User: How can a small helical binder cover a surface where hydrophobic side chains lie among charged ones, without burying a charge unpaired? The target is isopentenyl-diphosphate Delta-isomerase from Tessaracoccus.

Target sequence: MTAPHDLSSPTDDAAVGLNVILVDDDNNVLGTAPKLSVHTDATPLHRAFSCHVRNSDGLWLMSRRAITKLTWPGVWTNAFCGHPDLGEDPTDAIVRHGRAELGIDVDASALRLALPEFRYRAVDDSGVVENEICPVWLLDADLAPSPRADEVAAFDWVGTEALDRIVDDAPFLISPWAVLQWRQLRTLGLTR

Starting minibinder: MTEAEKRKMWLKELAKLTADFHYYREKWKQAVKNGAPKEEILYHADGIGVAAQGIMQVIKKLA

Expert: It has to match both kinds of chemistry. Initially, binder helix 1 meets target Phe172, Pro73 and Asp125, while helix 2 runs past target Arg64, Trp76, Asp156 and Arg165. Every structure and binding outcome here is computed, not measured. Each mutant is compared with the parent, the best design so far.

User: What does p.Val50Trp do in helix 2?

Expert: Predicted binding is essentially unchanged, so the parent stays. Valine only grazes target Arg64, and the much larger tryptophan does the same. Binder Lys60 picks up contact with target Val158, without evident benefit.

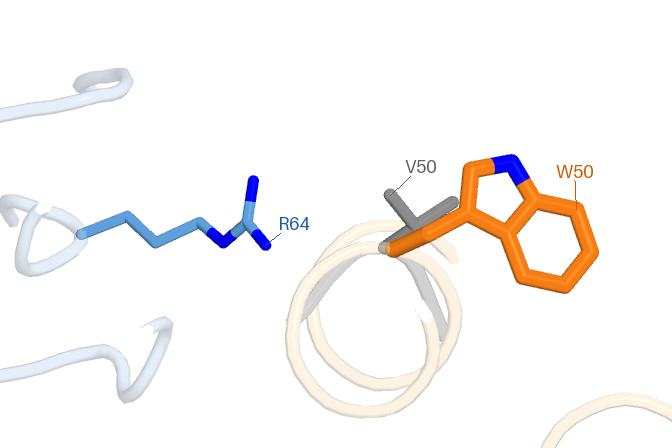
The p.Val50Trp site, with the old side chain gray, the new one orange and target Arg64 blue. These views use one predicted model apiece and draw its polar contacts as dashes; the discussion ignores those that don't recur across predictions.

User: And p.Ile59Phe, farther along that helix?

Expert: This mutant is expected to be a much stronger binder and becomes the parent. Isoleucine rests against target Ala162 and Arg165; phenylalanine keeps Arg165 and trades Ala162 for Ile166, Asp169 and Ala170. The broad ring probably covers this patch more fully. Elsewhere, binder Met56 replaces Phe21 against target Leu173, and binder Asp46 loses a backbone hydrogen bond to target Arg64.

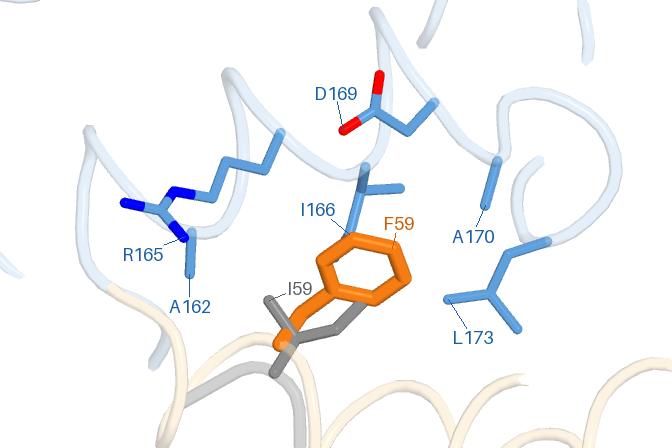
The p.Ile59Phe substitution among target Ala162, Arg165, Ile166, Asp169 and Ala170.

User: How does p.Ile55Lys fare, one turn back?

Expert: It scores far below the parent. Both side chains touch target Leu173, but lysine brings a charge to a hydrophobic neighbor, presumably at a cost in lost hydration. Binder Met56 also loses its contact with that leucine.

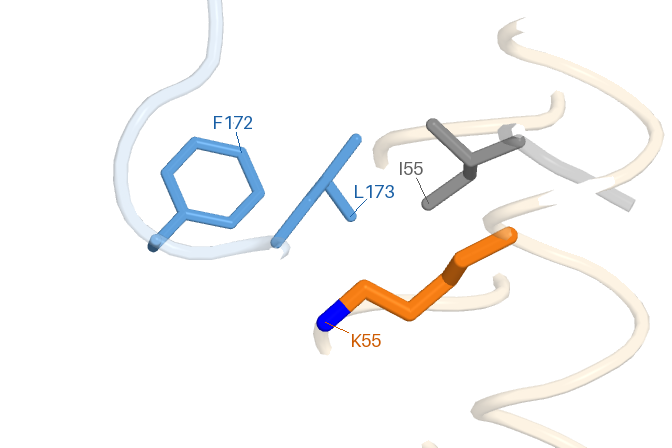
The p.Ile55Lys substitution beside target Phe172 and Leu173.

User: What about p.Ile55Trp?

Expert: The calculation strongly disfavors it. Tryptophan retains target Leu173 and reaches Arg165 and Ile166, while binder Phe59 loses target Ile166 and Asp169. The two rings may compete for space, so Ile55 stays.

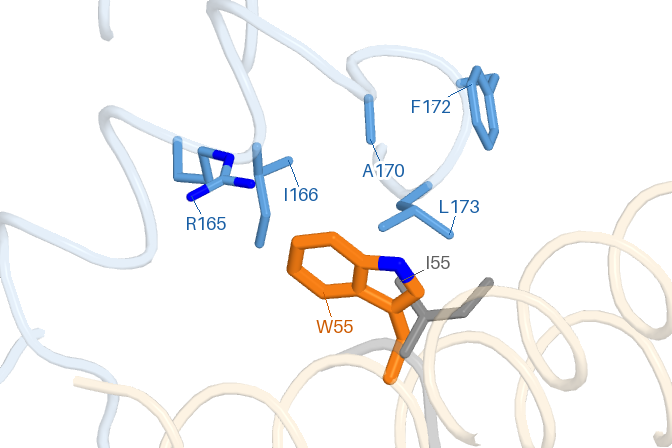
Target Arg165, Ile166 and Leu173 around p.Ile55Trp.

User: What happens with p.Phe59Arg?

Expert: Predicted binding is much weaker. The mutant cannot be placed reliably, so its contacts are unknown. Removing the ring from target Ile166 and Ala170 and putting a positive charge near target Arg165 could both hurt.

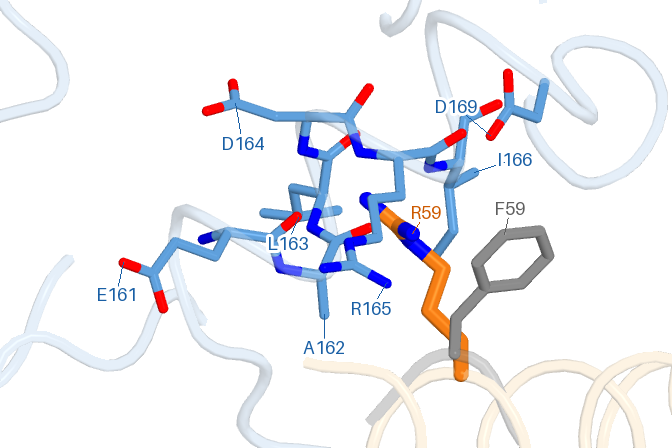
The p.Phe59Arg mutant laid onto the parent's pose, near target Ala162, Arg165 and Ile166.

User: In helix 1, what does p.Trp28Leu give?

Expert: A much weaker binder is expected. The parent's tryptophan lies against target Pro73 and Asp125. Leucine may be too short to span these loops, though the mutant has no trustworthy pose to confirm that.

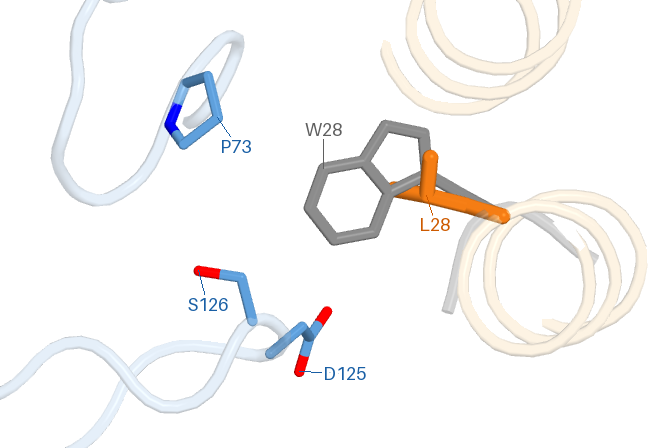
The p.Trp28Leu mutant overlaid on the parent's pose, with target Pro73, Asp125 and Ser126.

User: How about p.Phe59Met?

Expert: It is computed to be highly unfavorable, and its binding geometry is uncertain. Methionine is hydrophobic, but its flexible chain probably cannot replace a flat ring against target Arg165, Ile166 and Ala170.

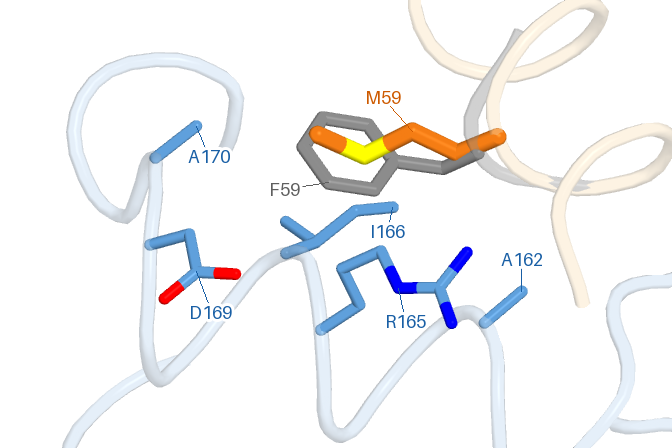
The p.Phe59Met substitution with target Arg165, Ile166, Asp169 and Ala170.

User: What follows from p.Thr18Met in helix 1?

Expert: The mutant scores well below the parent. Methionine touches target Phe172 just as threonine does. Elsewhere, target Leu173 passes from binder Met56 to Phe21, and binder Phe59 loses target Asp169, but these shifts do not clearly explain so large a drop.

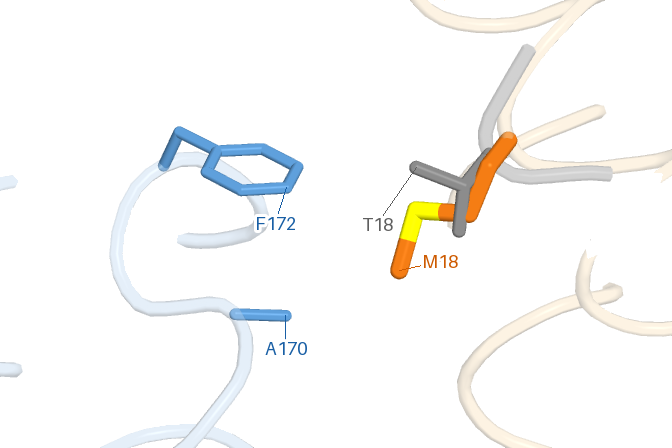
Target Ala170 and Phe172 beside p.Thr18Met.

User: And p.Lys29Arg, on the same helix?

Expert: Predicted binding is weaker. Either side chain carries a positive charge and leans on target Asp125, so the contacts leave the difference unexplained.

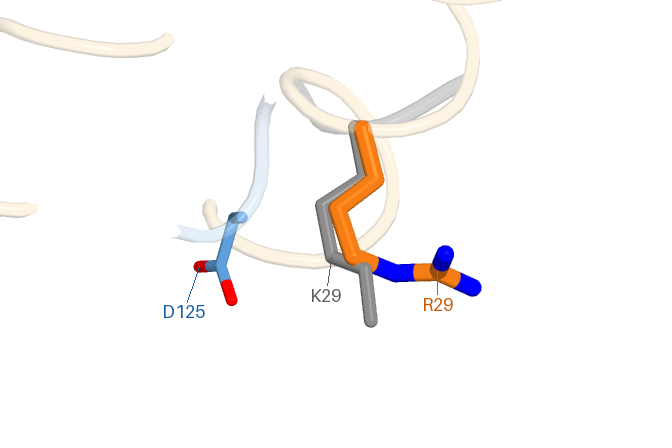
The p.Lys29Arg substitution next to target Asp125.

User: What is the result of p.His22Lys?

Expert: It is heavily disfavored by the calculation. This helix 1 histidine sits against target Phe172, whereas lysine finds no lasting partner. Losing ring-to-ring packing is a plausible cause, and gains elsewhere, including binder Phe21 against target Leu173, do not compensate.

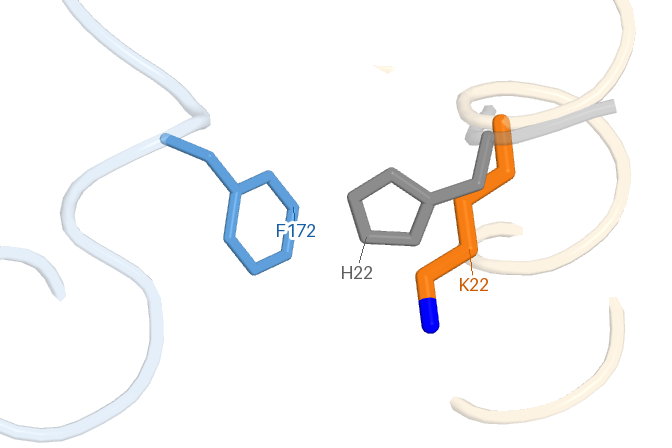
The p.His22Lys substitution with target Phe172.

User: Near the end of helix 2, what about p.Leu62Tyr?

Expert: This mutant is expected to be a weaker binder. The backbone of Leu62 hydrogen-bonds to target Arg165, while tyrosine holds no stable contact. The bulkier residue may displace the helix end, even though binder Lys60 gains packing with target Asp156 and Val158.

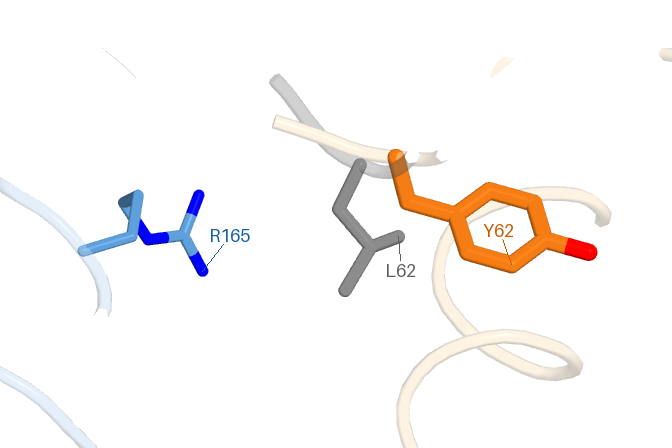
Target Arg165 alongside p.Leu62Tyr.

User: How does p.Trp28Arg compare?

Expert: It scores above the parent and is carried forward with Phe59. Arginine keeps the contact with target Pro73, gives up Asp125 and hydrogen-bonds to the backbone of target Leu70. It seems to combine a long stem for packing with a polar tip, which leucine lacks.

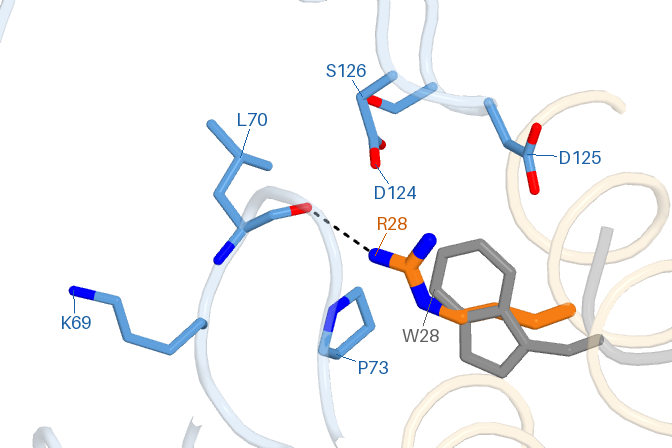
The p.Trp28Arg substitution among target Leu70, Pro73, Asp124 and Asp125.

User: On this parent, what does p.Thr18Ile do?

Expert: The substitution is computed to be unfavorable. Isoleucine preserves the contact with target Phe172, leaving no visible cause. Taken with methionine, it suggests that a larger, more hydrophobic residue does not help here.

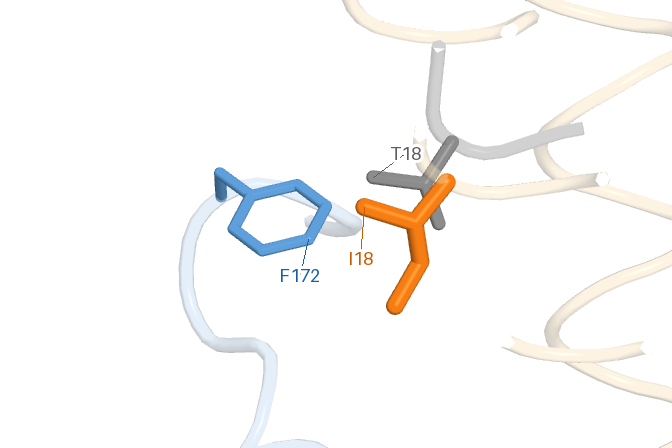
The p.Thr18Ile substitution near target Phe172.

User: And p.Ala63Leu, at the binder's C terminus?

Expert: Predicted binding is far weaker. Leucine adds target Glu161 to alanine's contact with Ala162, and binder Asp46 gains a salt bridge to target Arg64. However, binder Met56 leaves target Val158, and the Leu62 backbone loses its bond to target Arg165. Extra bulk may unseat this end of the binder.

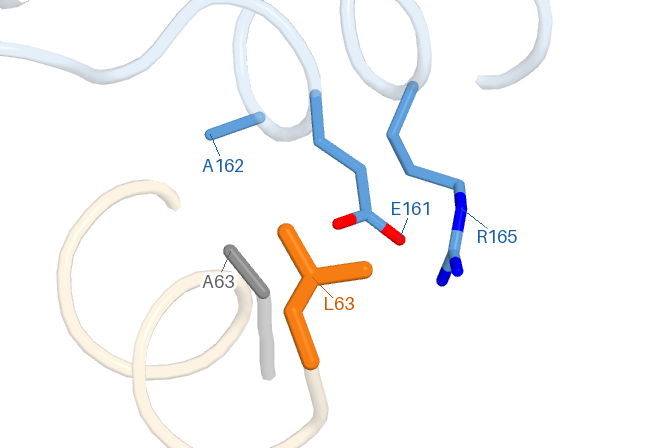
Target Glu161, Ala162 and Arg165 around p.Ala63Leu.

User: What does p.Phe59Met give with Arg28 present?

Expert: It again scores far below its parent. This time the contacts can be read: methionine keeps target Arg165 and Ile166 but misses Ala170, supporting the idea that the ring's coverage matters.

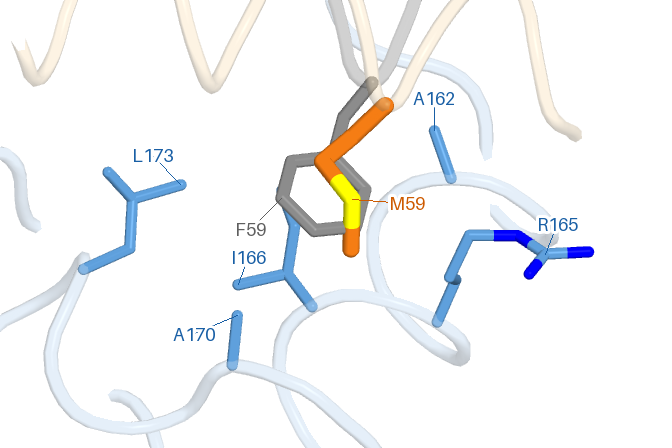
The p.Phe59Met substitution beside target Arg165, Ile166 and Ala170.

User: What about p.Arg28Phe?

Expert: The calculation disfavors it sharply, and no dependable pose emerges. Phenylalanine cannot donate arginine's hydrogen bond to target Leu70. Like leucine, it lacks both the reach and the donor group of arginine or tryptophan, either of which may matter near target Pro73.

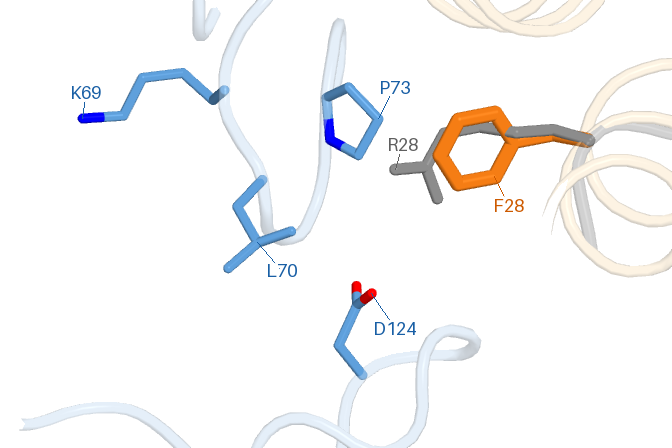
The p.Arg28Phe mutant laid onto the parent's pose, with target Leu70, Pro73 and Asp124.

User: How does p.Ala45Ser fare in helix 2?

Expert: It scores about level with the parent and is not kept. Alanine nestles against target Pro73, while serine only brushes target Arg64. Either small residue appears acceptable.

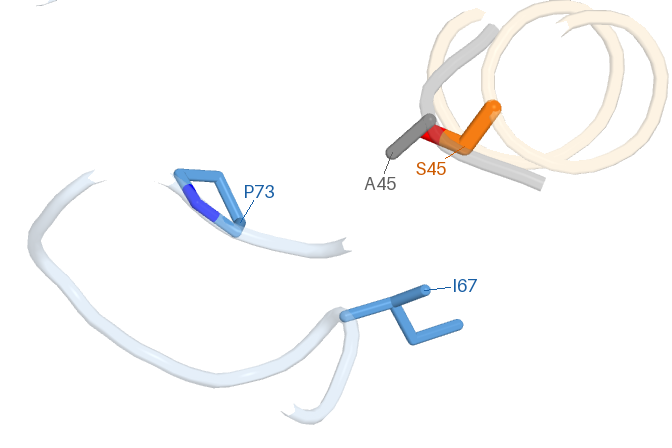
The p.Ala45Ser substitution with target Ile67 and Pro73.

User: And p.Gln53Glu, two turns along?

Expert: Predicted binding is stronger, and the substitution is kept. Glutamine's hydrogen bond to target Arg64 becomes a salt bridge, while packing against target Trp76 persists. The new charge also lies near target Asp156, but the attraction apparently outweighs that repulsion.

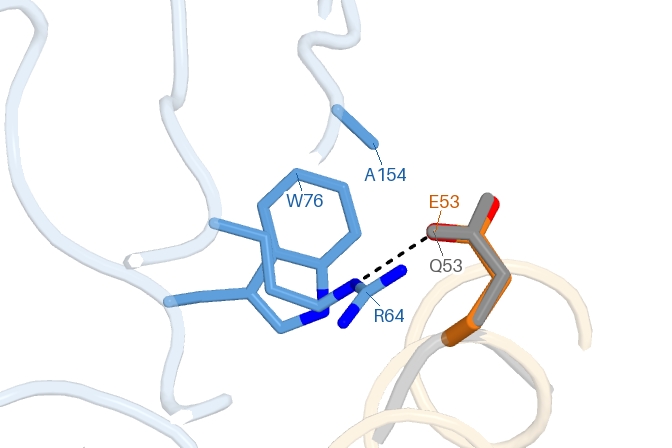
Target Arg64, Trp76 and Ala154 around p.Gln53Glu.

User: Which design is best overall?

Expert: The one carrying p.Trp28Arg + p.Gln53Glu + p.Ile59Phe, which is expected to bind far more strongly than the start and has a confidently modelled interface.

Final sequence: MTEAEKRKMWLKELAKLTADFHYYREKRKQAVKNGAPKEEILYHADGIGVAAEGIMQVFKKLA

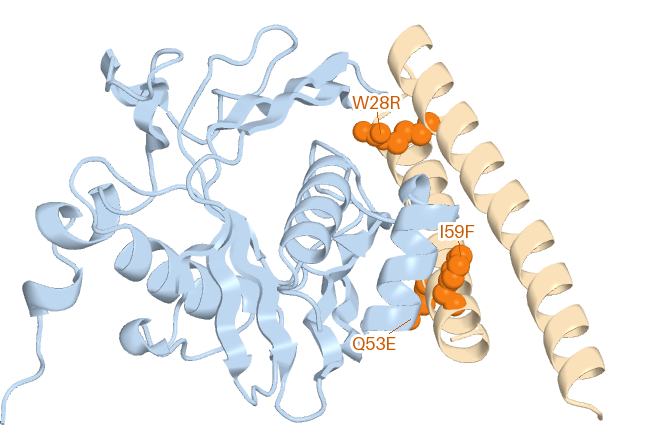
The final complex, with the target pale blue, the binder pale orange and the side chains changed by p.Trp28Arg + p.Gln53Glu + p.Ile59Phe as orange spheres.

User: What does this target want from a binder?

Expert: On helix 2, the predictions favor an aromatic ring at 59 against target Arg165, Ile166 and Ala170, a compact hydrophobe at 55 against target Leu173, and an acid at 53 paired with target Arg64. On helix 1, they favor keeping Thr18 and His22 against target Phe172. They also favor arginine at 28, which bonds to the target's Leu70 backbone and, in the final model, forms a salt bridge with Asp124.

Binder Met56 covers target Trp76, Val158 and Ile166, while binder Arg25 and Lys60 pair with target Asp125 and Asp156 respectively, though no substitution tests these positions. The changes tried at 45 and 50 make little difference.

The calculation disfavors positive charge at 22, 55 or 59, methionine at 59, leucine or phenylalanine at 28, arginine at 29, and added bulk at 18, 55, 62 or 63, even where the larger side chain touches more of the target.